# Nanobody mutations at the strand and helix face of a dodecin

A valine on a β-strand stood out at this site, because it offered a binder both a nonpolar side chain to lean on and a backbone to pair with. It belonged to the target, a dodecin domain-containing protein from Nitrospirota. Nothing was measured; every structure and outcome here was computed.

Target sequence: MNHVSKIITLVGESPNSWVEATANLIKAAQTSLHGITRVRVVEFDVKLADEKIDTYRVKAEVSFRVEK

Starting nanobody (VHH): EVQLVESGGGVVQPGRSLRLSCAASGFTFSDSYMHWVRQAPGKGLEWIGNITYEGITIYNPSLKSLVTISRDDSTNTLYLQMNSLRAEDTAIYYCARALEATVGFSGDYDYWGKGTLVTVSS

Modelled complex:
């Protein structure tokens, strides 16, 4: 059995925290990807509304195995 | 000029399936991140899922079992297959282009279609 790893870039969001944004990202990725081994955060940022944090954002590379 | 035109909506009976199409023009479709979003009467926008330019689909976990997103880059067309439709699936369905594969509804879509109405009624 041969394994190939692929990486895709996804963005997760949460009104509450970067931790929750990351969890949301992983949960959605799991709808279609199996064998997720690593989530490498590339970027954190926030969106503001009325000068207050509205949304926490996480851009991450998701590594997963692709079966031959 | 970027255009996104949805089609395939209409009235369907509960339990049936329906396939929506989104015809894209004015940009390089094969390089795009595409999303499906819906809005039920009196409700906010709900993200259905996206498809990356590599063809990888990511879904709203609550809808995963009901929907399938696909793309045909040779015809610049995005598809949404919906199965086992229920009255609560009545909504206007939009396709949208984004710069990123954001999971969940972000509001960062740069172009939207006009939407196609799906009514699930017996």
């Amino acid at each position: 059995m041969n394994h190939v790893s692929k990486i895709i870039t996804l963005v997760g969001e949460s009104p509450n925290s970067w931790v929750e944004a990351t969890a949301n990202l992983i949960k959605a990725a799991q709808t279609s990807l199996h064998g997720i081994t690593r989530v490498r955060v590339v970027e954190f940022d926030v969106k503001l509304a009325d000068e207050k944090i509205d949304t926490y954002r996480v851009k991450a590379e998701v590594s997963f195995r692709v079966e031959k | 000029e970027v255009q996104l035109v949805e089609s395939g909506g209409g009235v369907v009976q509960p339990g049936r399936s329906l396939r929506l199409s989104c015809a894209a023009s004015g940009f390089t479709f094969s390089d795009s991140y595409m999303h499906w979003v819906r809005q039920a009467p009196g409700k906010g926008l709900e993200w259905i899922g996206n498809i990356t330019y590599e063809g990888i689909t990511i879904y709203n976990p609550s809808l995963k079992s009901l929907v399938t997103i696909s793309r045909d880059d040779s015809t610049n067309t995005l598809y949404l297959q919906m199965n086992s439709l229920r009255a609560e699936d009545t909504a206007i369905y939009y396709c949208a282009r984004a710069l990123e594969a954001t999971v969940g509804f972000s509001g960062d879509y740069d172009y939207w279609g006009k939407g196609t109405l799906v009514t699930v009624s017996s």

Numbering ran sequentially along each chain, with no antibody scheme. The binder's CDR3 loop paired with the backbone of that valine, Val11, and formed salt bridges with target Lys47, Arg57 and Lys59. CDR2 lay against target Ile8, Leu10 and the helix carrying Ala28. Each round put one mutation into the reference, meaning the best binder design so far.

## The helix face and the charged patch

Round 1 put leucine in place of Ile58, and predicted binding deteriorated. The isoleucine had nestled among target Leu10, Ala28, Ala29 and Leu33, whereas the variant could not be placed reliably. Since the two side chains match in size, branching probably mattered.

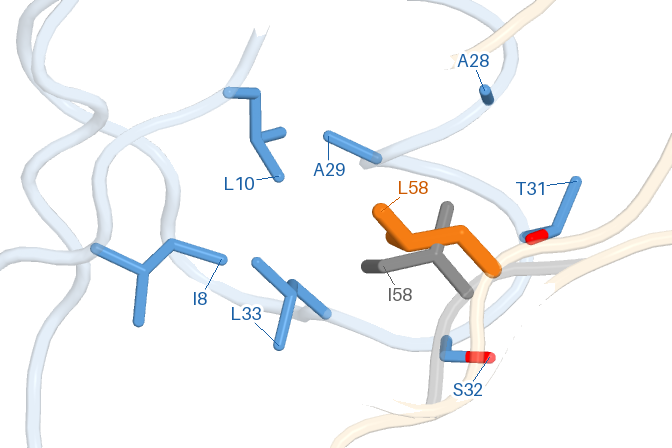
Leucine (orange) in place of Ile58 (gray), with target residues in blue, including Leu10, Ala28, Ala29 and Leu33. Each close-up shows one of several predicted models, with close polar atoms joined by dashes; the text follows the consensus of the predictions, so the two can differ.

Round 2, tryptophan in place of Asp108, had an unfavorable predicted effect. The aspartate had formed a salt bridge with target Lys47 while sitting near the like-charged Glu13. Tryptophan only grazed target Arg57, and binder Ser106 switched its backbone hydrogen bond from target Lys47 to Glu13. Losing the bridge apparently outweighed any relief from repulsion.

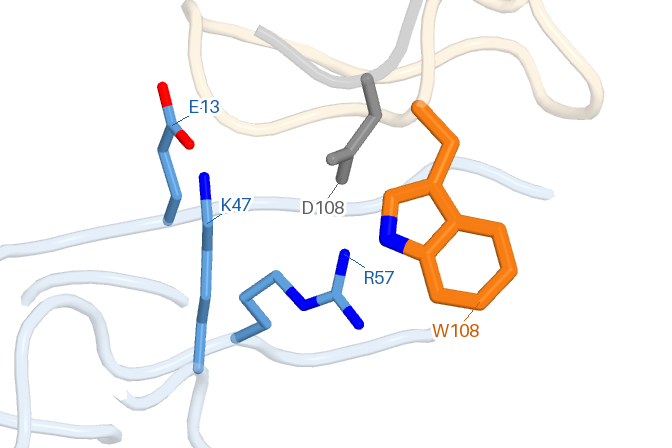
Tryptophan in place of Asp108, with target Glu13, Lys47 and Arg57.

Round 3 checked isoleucine in place of Thr52 in silico, and it looked like an upgrade. Threonine had lacked a steady partner, but isoleucine rested on target Ile8, plausibly extending the hydrophobic contact. Binder Trp47 and Pro61 also reached target Ala28, and binder Glu54 gained a salt bridge with target Lys6. This design became the reference.

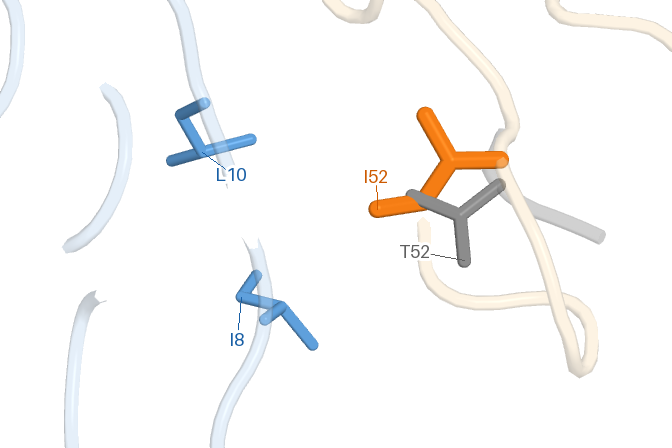
Isoleucine in place of Thr52, with target Ile8 and Leu10.

With lysine in place of Glu100 in round 4, predicted binding deteriorated sharply. Glutamate had touched target Val11 and paired with the positive Arg57 and Lys59. Lysine held no lasting contact, probably because that basic patch repelled it.

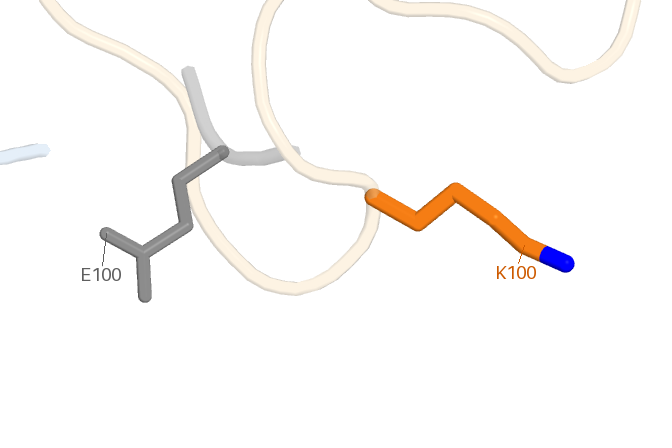
Lysine in place of Glu100, with the old binder laid onto the new pose and no target residue near enough to draw.

For round 5, proline in place of Tyr59, the computed effect was unfavorable. Proline still lay against target Thr31 but lost the backbone hydrogen bond to it, perhaps because proline has no amide hydrogen to donate. Next door, binder Ile58 came away from target Leu33.

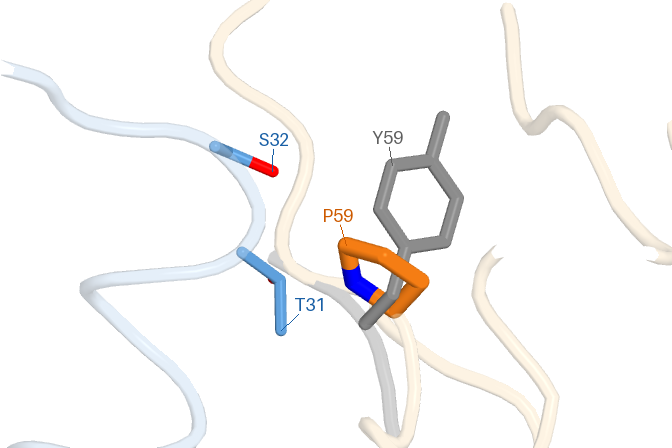
Proline in place of Tyr59, with target Thr31 and Ser32.

## The Val11 strand and the neighboring helix

Asparagine in place of Val103, modelled in round 6, looked like a major downgrade. Valine had sat among target Leu10, Leu25 and Ala28 while its backbone paired with Val11. No dependable pose emerged for the variant, suggesting that a polar amide was poorly suited to this nonpolar hollow.

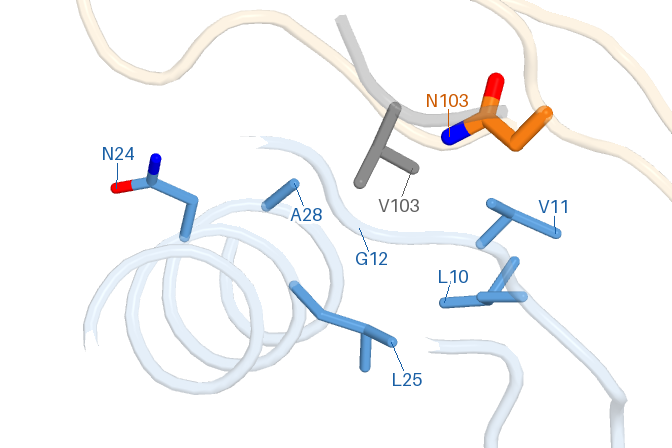
Asparagine in place of Val103, laid onto the earlier design's pose, with target Leu10, Val11, Leu25 and Ala28.

Round 7 put isoleucine in place of Ala101, and binding was predicted to weaken. Like alanine, it touched target Leu10 and paired with the Val11 backbone. Elsewhere, binder Ile52 left target Ile8 and binder Thr102 left target Glu13, so the added bulk may have shifted the nanobody.

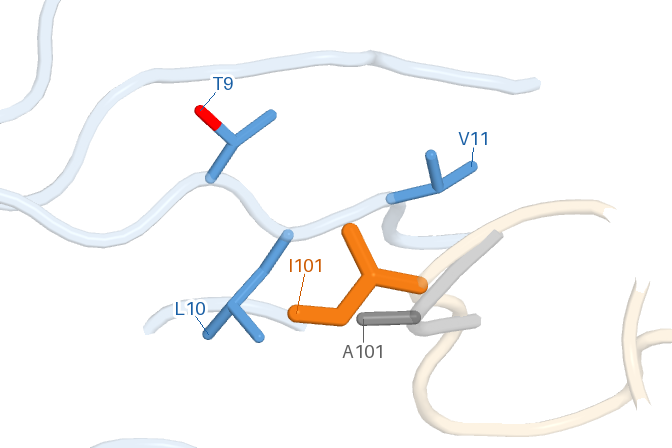
Isoleucine in place of Ala101, with target Thr9, Leu10 and Val11.

Round 8, threonine in place of Ile58, was strongly unfavorable in the prediction. Isoleucine had covered target Ala28, Ala29 and Leu33, and without it the binder's position became uncertain. Threonine kept the β-branch but was smaller and polar, so branching alone seemed insufficient.

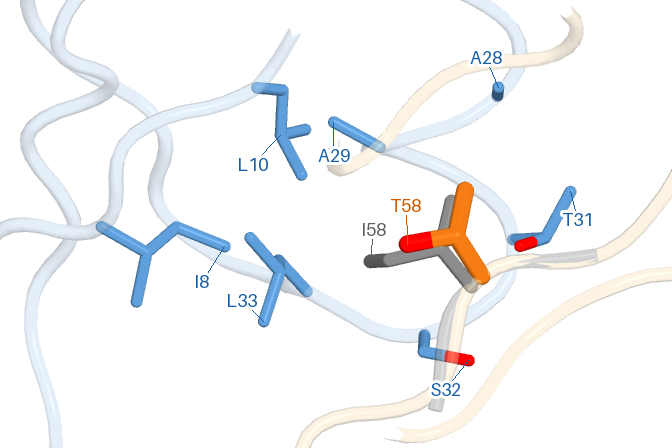
Threonine in place of Ile58, laid onto the earlier design's pose, with target Ala28, Ala29 and Leu33.

Checked in silico in round 9, tryptophan in place of Glu100 looked like a downgrade. The ring lay against target Val11 and Lys59, but the salt bridges to Arg57 and Lys59 disappeared, as did some hydrophobic contacts elsewhere. Surface coverage apparently could not substitute for negative charge.

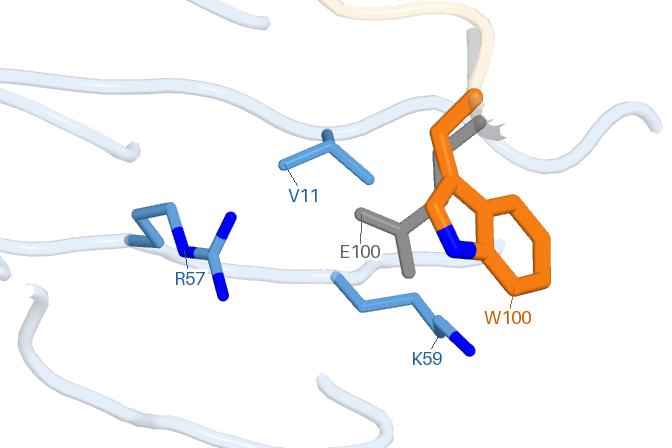
Tryptophan in place of Glu100, with target Val11, Arg57 and Lys59.

For valine in place of Gly104, in round 10, modelled binding deteriorated. Glycine had only brushed target Glu13, and valine only brushed target Val11, so direct contacts explained little. The loop may have needed glycine's flexibility, as binder Ala101 lost its contact with target Leu10.

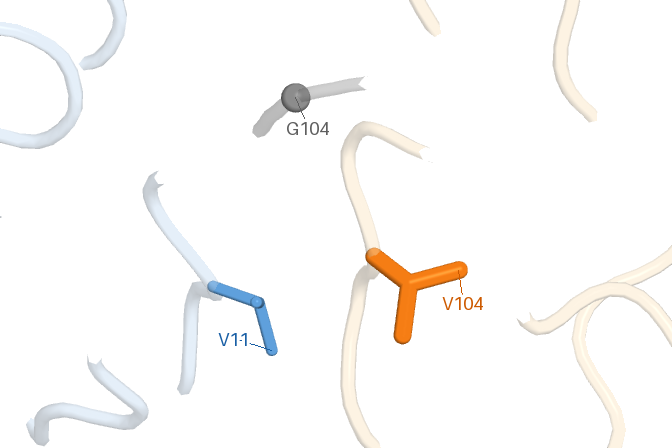
Valine in place of Gly104, with target Val11 and the old binder laid onto the new pose.

Round 11, tryptophan in place of Tyr59, had an unfavorable computed effect. Tryptophan preserved the packing and backbone hydrogen bond at target Thr31 and also reached Ser32. Binder Ile58 again lost target Leu33, so the larger ring may have unsettled its neighbor.

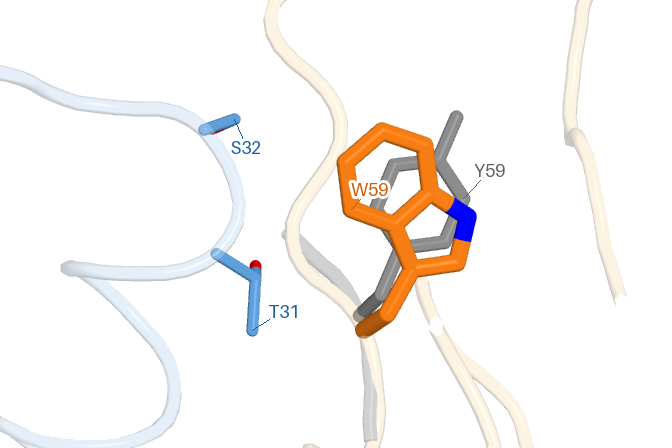
Tryptophan in place of Tyr59, with target Thr31 and Ser32.

Round 12 modelled glycine in place of Ala101, which looked like a severe downgrade. Alanine had touched target Leu10 and paired with Val11, but the variant found no convincing placement. Removing the methyl group probably cost packing and loosened the backbone that paired with the strand.

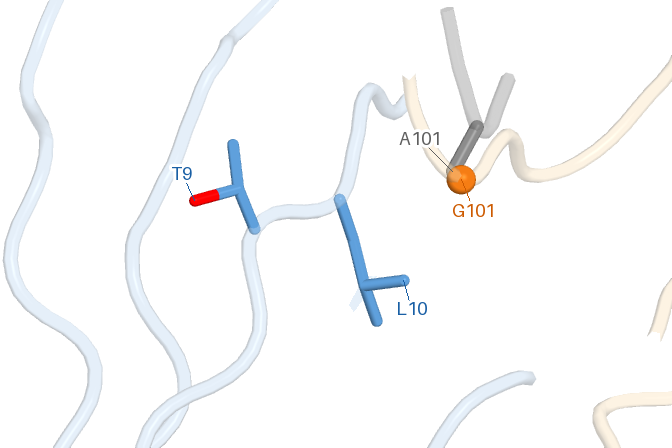
Glycine in place of Ala101, with target Thr9 and Leu10.

## The sheet around Glu13 and the patch around Ala28

With tyrosine in place of Thr102 in round 13, predicted binding improved. Threonine had leaned on target Glu13, whereas tyrosine lay on Val11, a nonpolar surface that plausibly suited the ring. Binder Ser106 gained contact with target Thr55, although binder Glu100 lost its bridge to target Arg57. The mutation joined Ile52 in the reference.

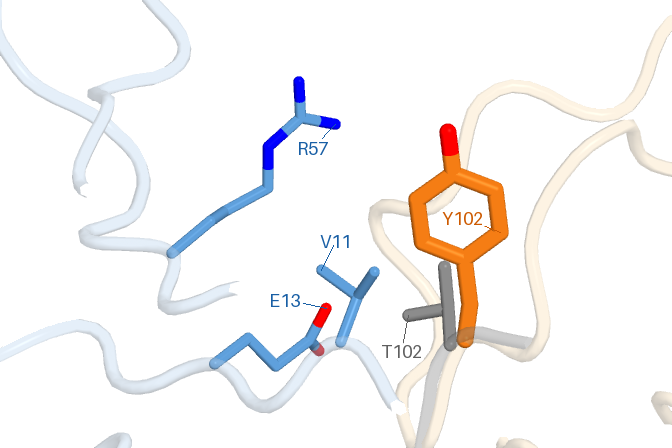
Tyrosine in place of Thr102, with target Val11, Glu13 and Arg57.

Round 14, glutamate in place of Asp108, was about neutral for predicted binding. Aspartate had by now bridged target Lys47 and Arg57, while glutamate reached only Arg57. Keeping an acid near the basic patch seemed sufficient, and the reference retained aspartate.

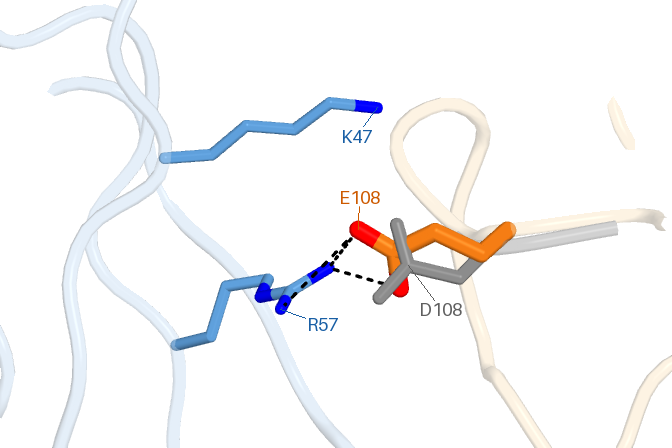
Glutamate in place of Asp108, with target Lys47 and Arg57.

Tyrosine in place of Ile58, checked in silico in round 15, looked like a large downgrade. It kept target Ala28 but traded Ala29 and Leu33 for packing and a hydrogen bond at Ser32. Binder Ile52 and Ile56 left target Ile8, and binder Trp47 left target Ala28. The ring probably pried this hydrophobic region apart, and new polar contacts elsewhere did not compensate.

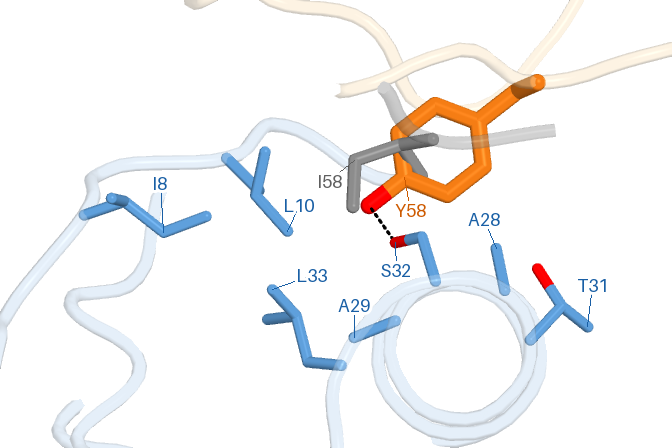
Tyrosine in place of Ile58, with target Ile8, Ala28, Ala29, Ser32 and Leu33.

Round 16 put aspartate in place of Tyr102, and expected binding fell steeply. Either residue touched target Val11, and binder Glu100 even regained its bridge to target Arg57, so the contacts did not explain the drop. One possible cost was holding a charge against a nonpolar side chain, close to target Glu13.

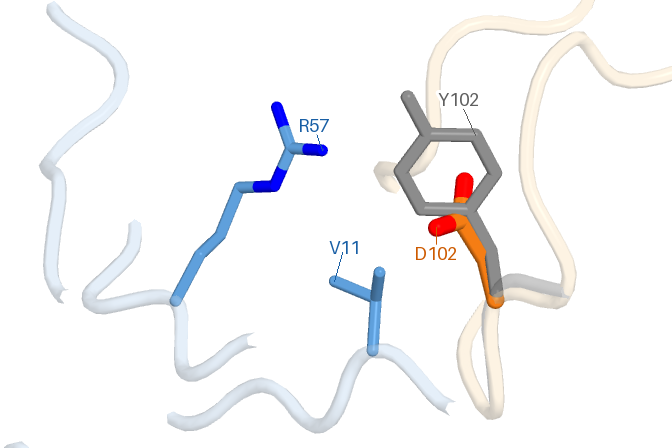
Aspartate in place of Tyr102, with target Val11 and Arg57.

For round 17, valine in place of Ala101, the predicted effect was roughly neutral, and alanine stayed. Valine preserved the contact with target Leu10 and the pairing with Val11, though binder Ile56 left target Ile8. There seemed to be room for modest growth, with the caveat that isoleucine had been tried on an earlier reference.

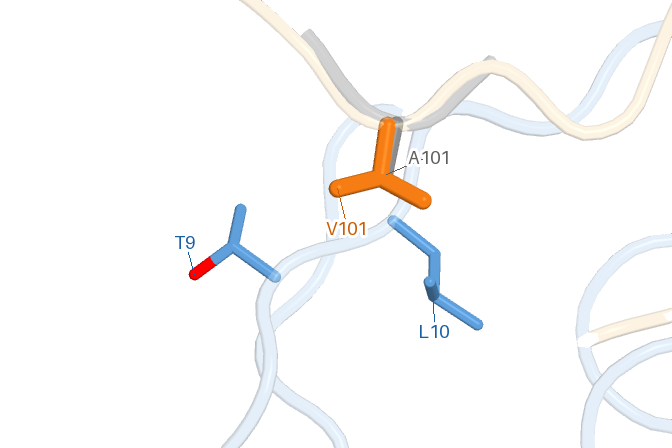
Valine in place of Ala101, with target Thr9 and Leu10.

Round 18 modelled proline in place of Phe105, and it looked like an upgrade. A backbone hydrogen bond to target Glu13 gave way to packing against that residue, and binder Ser106 gained a hydrogen bond to target Thr55. Proline may have steadied the loop enough to offset the contacts lost at target Leu10 and Leu33. It was carried into the reference.

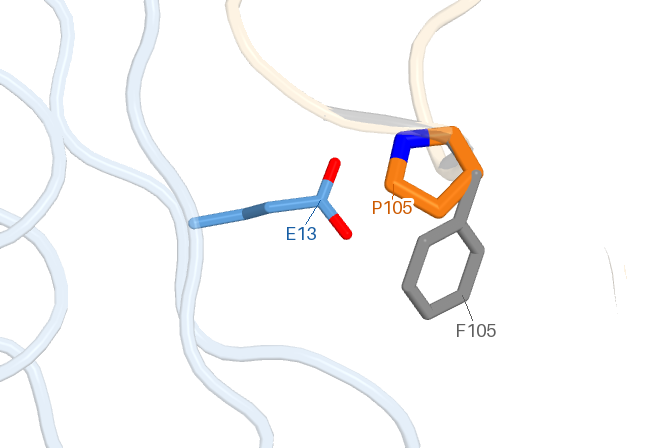
Proline in place of Phe105, with target Glu13.

With histidine in place of Ser106 in round 19, predicted binding persisted almost unchanged, and serine was kept. Both used their backbone to hydrogen-bond with target Glu13, Lys47 and Arg57, which may explain the tolerance. Histidine added packing on target Glu13 as binder Pro105 lost it, and gave up the hydrogen bond to target Thr55.

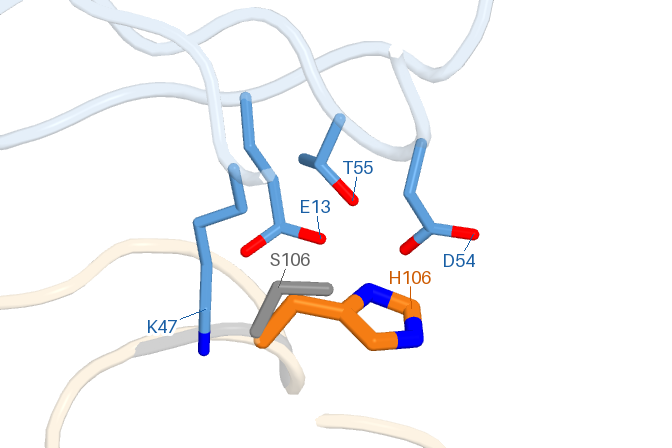
Histidine in place of Ser106, with target Glu13, Lys47, Asp54 and Thr55.

## The whole interface

The best design carried isoleucine in place of Thr52, tyrosine in place of Thr102 and proline in place of Phe105. It was predicted to bind far better than the starting nanobody, and its interface was modelled with confidence.

Final sequence: EVQLVESGGGVVQPGRSLRLSCAASGFTFSDSYMHWVRQAPGKGLEWIGNIIYEGITIYNPSLKSLVTISRDDSTNTLYLQMNSLRAEDTAIYYCARALEAYVGPSGDYDYWGKGTLVTVSS

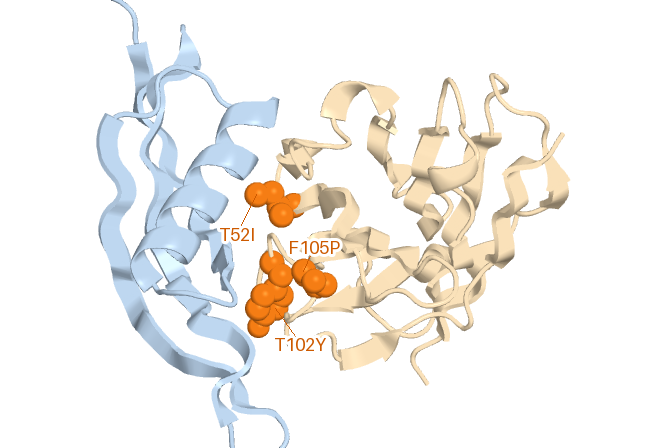
The final complex, with the target pale blue, the binder pale orange and the side chains that differ from the start as orange spheres.

On the helix side, the predictions favored closely fitted hydrophobic side chains: isoleucine at binder position 58 against target Ala28 and Ala29, and another at 52 against target Ile8. They preferred binder Tyr59, with its backbone bonded to target Thr31, over proline or tryptophan.

Along the strand, they favored a CDR3 paired with the backbone of target Val11, carrying alanine or valine at 101, tyrosine at 102, nonpolar valine at 103, glycine at 104 and proline at 105. Position 106 accepted serine or histidine. Acidic residues at 100 and 108 complemented the target's basic patch of Lys47, Arg57 and Lys59.

The largest predicted penalties marked what to avoid in the binder: a small polar or bulky aromatic residue at 58, a positive charge at 100, glycine at 101, aspartate at 102 and a polar amide at 103.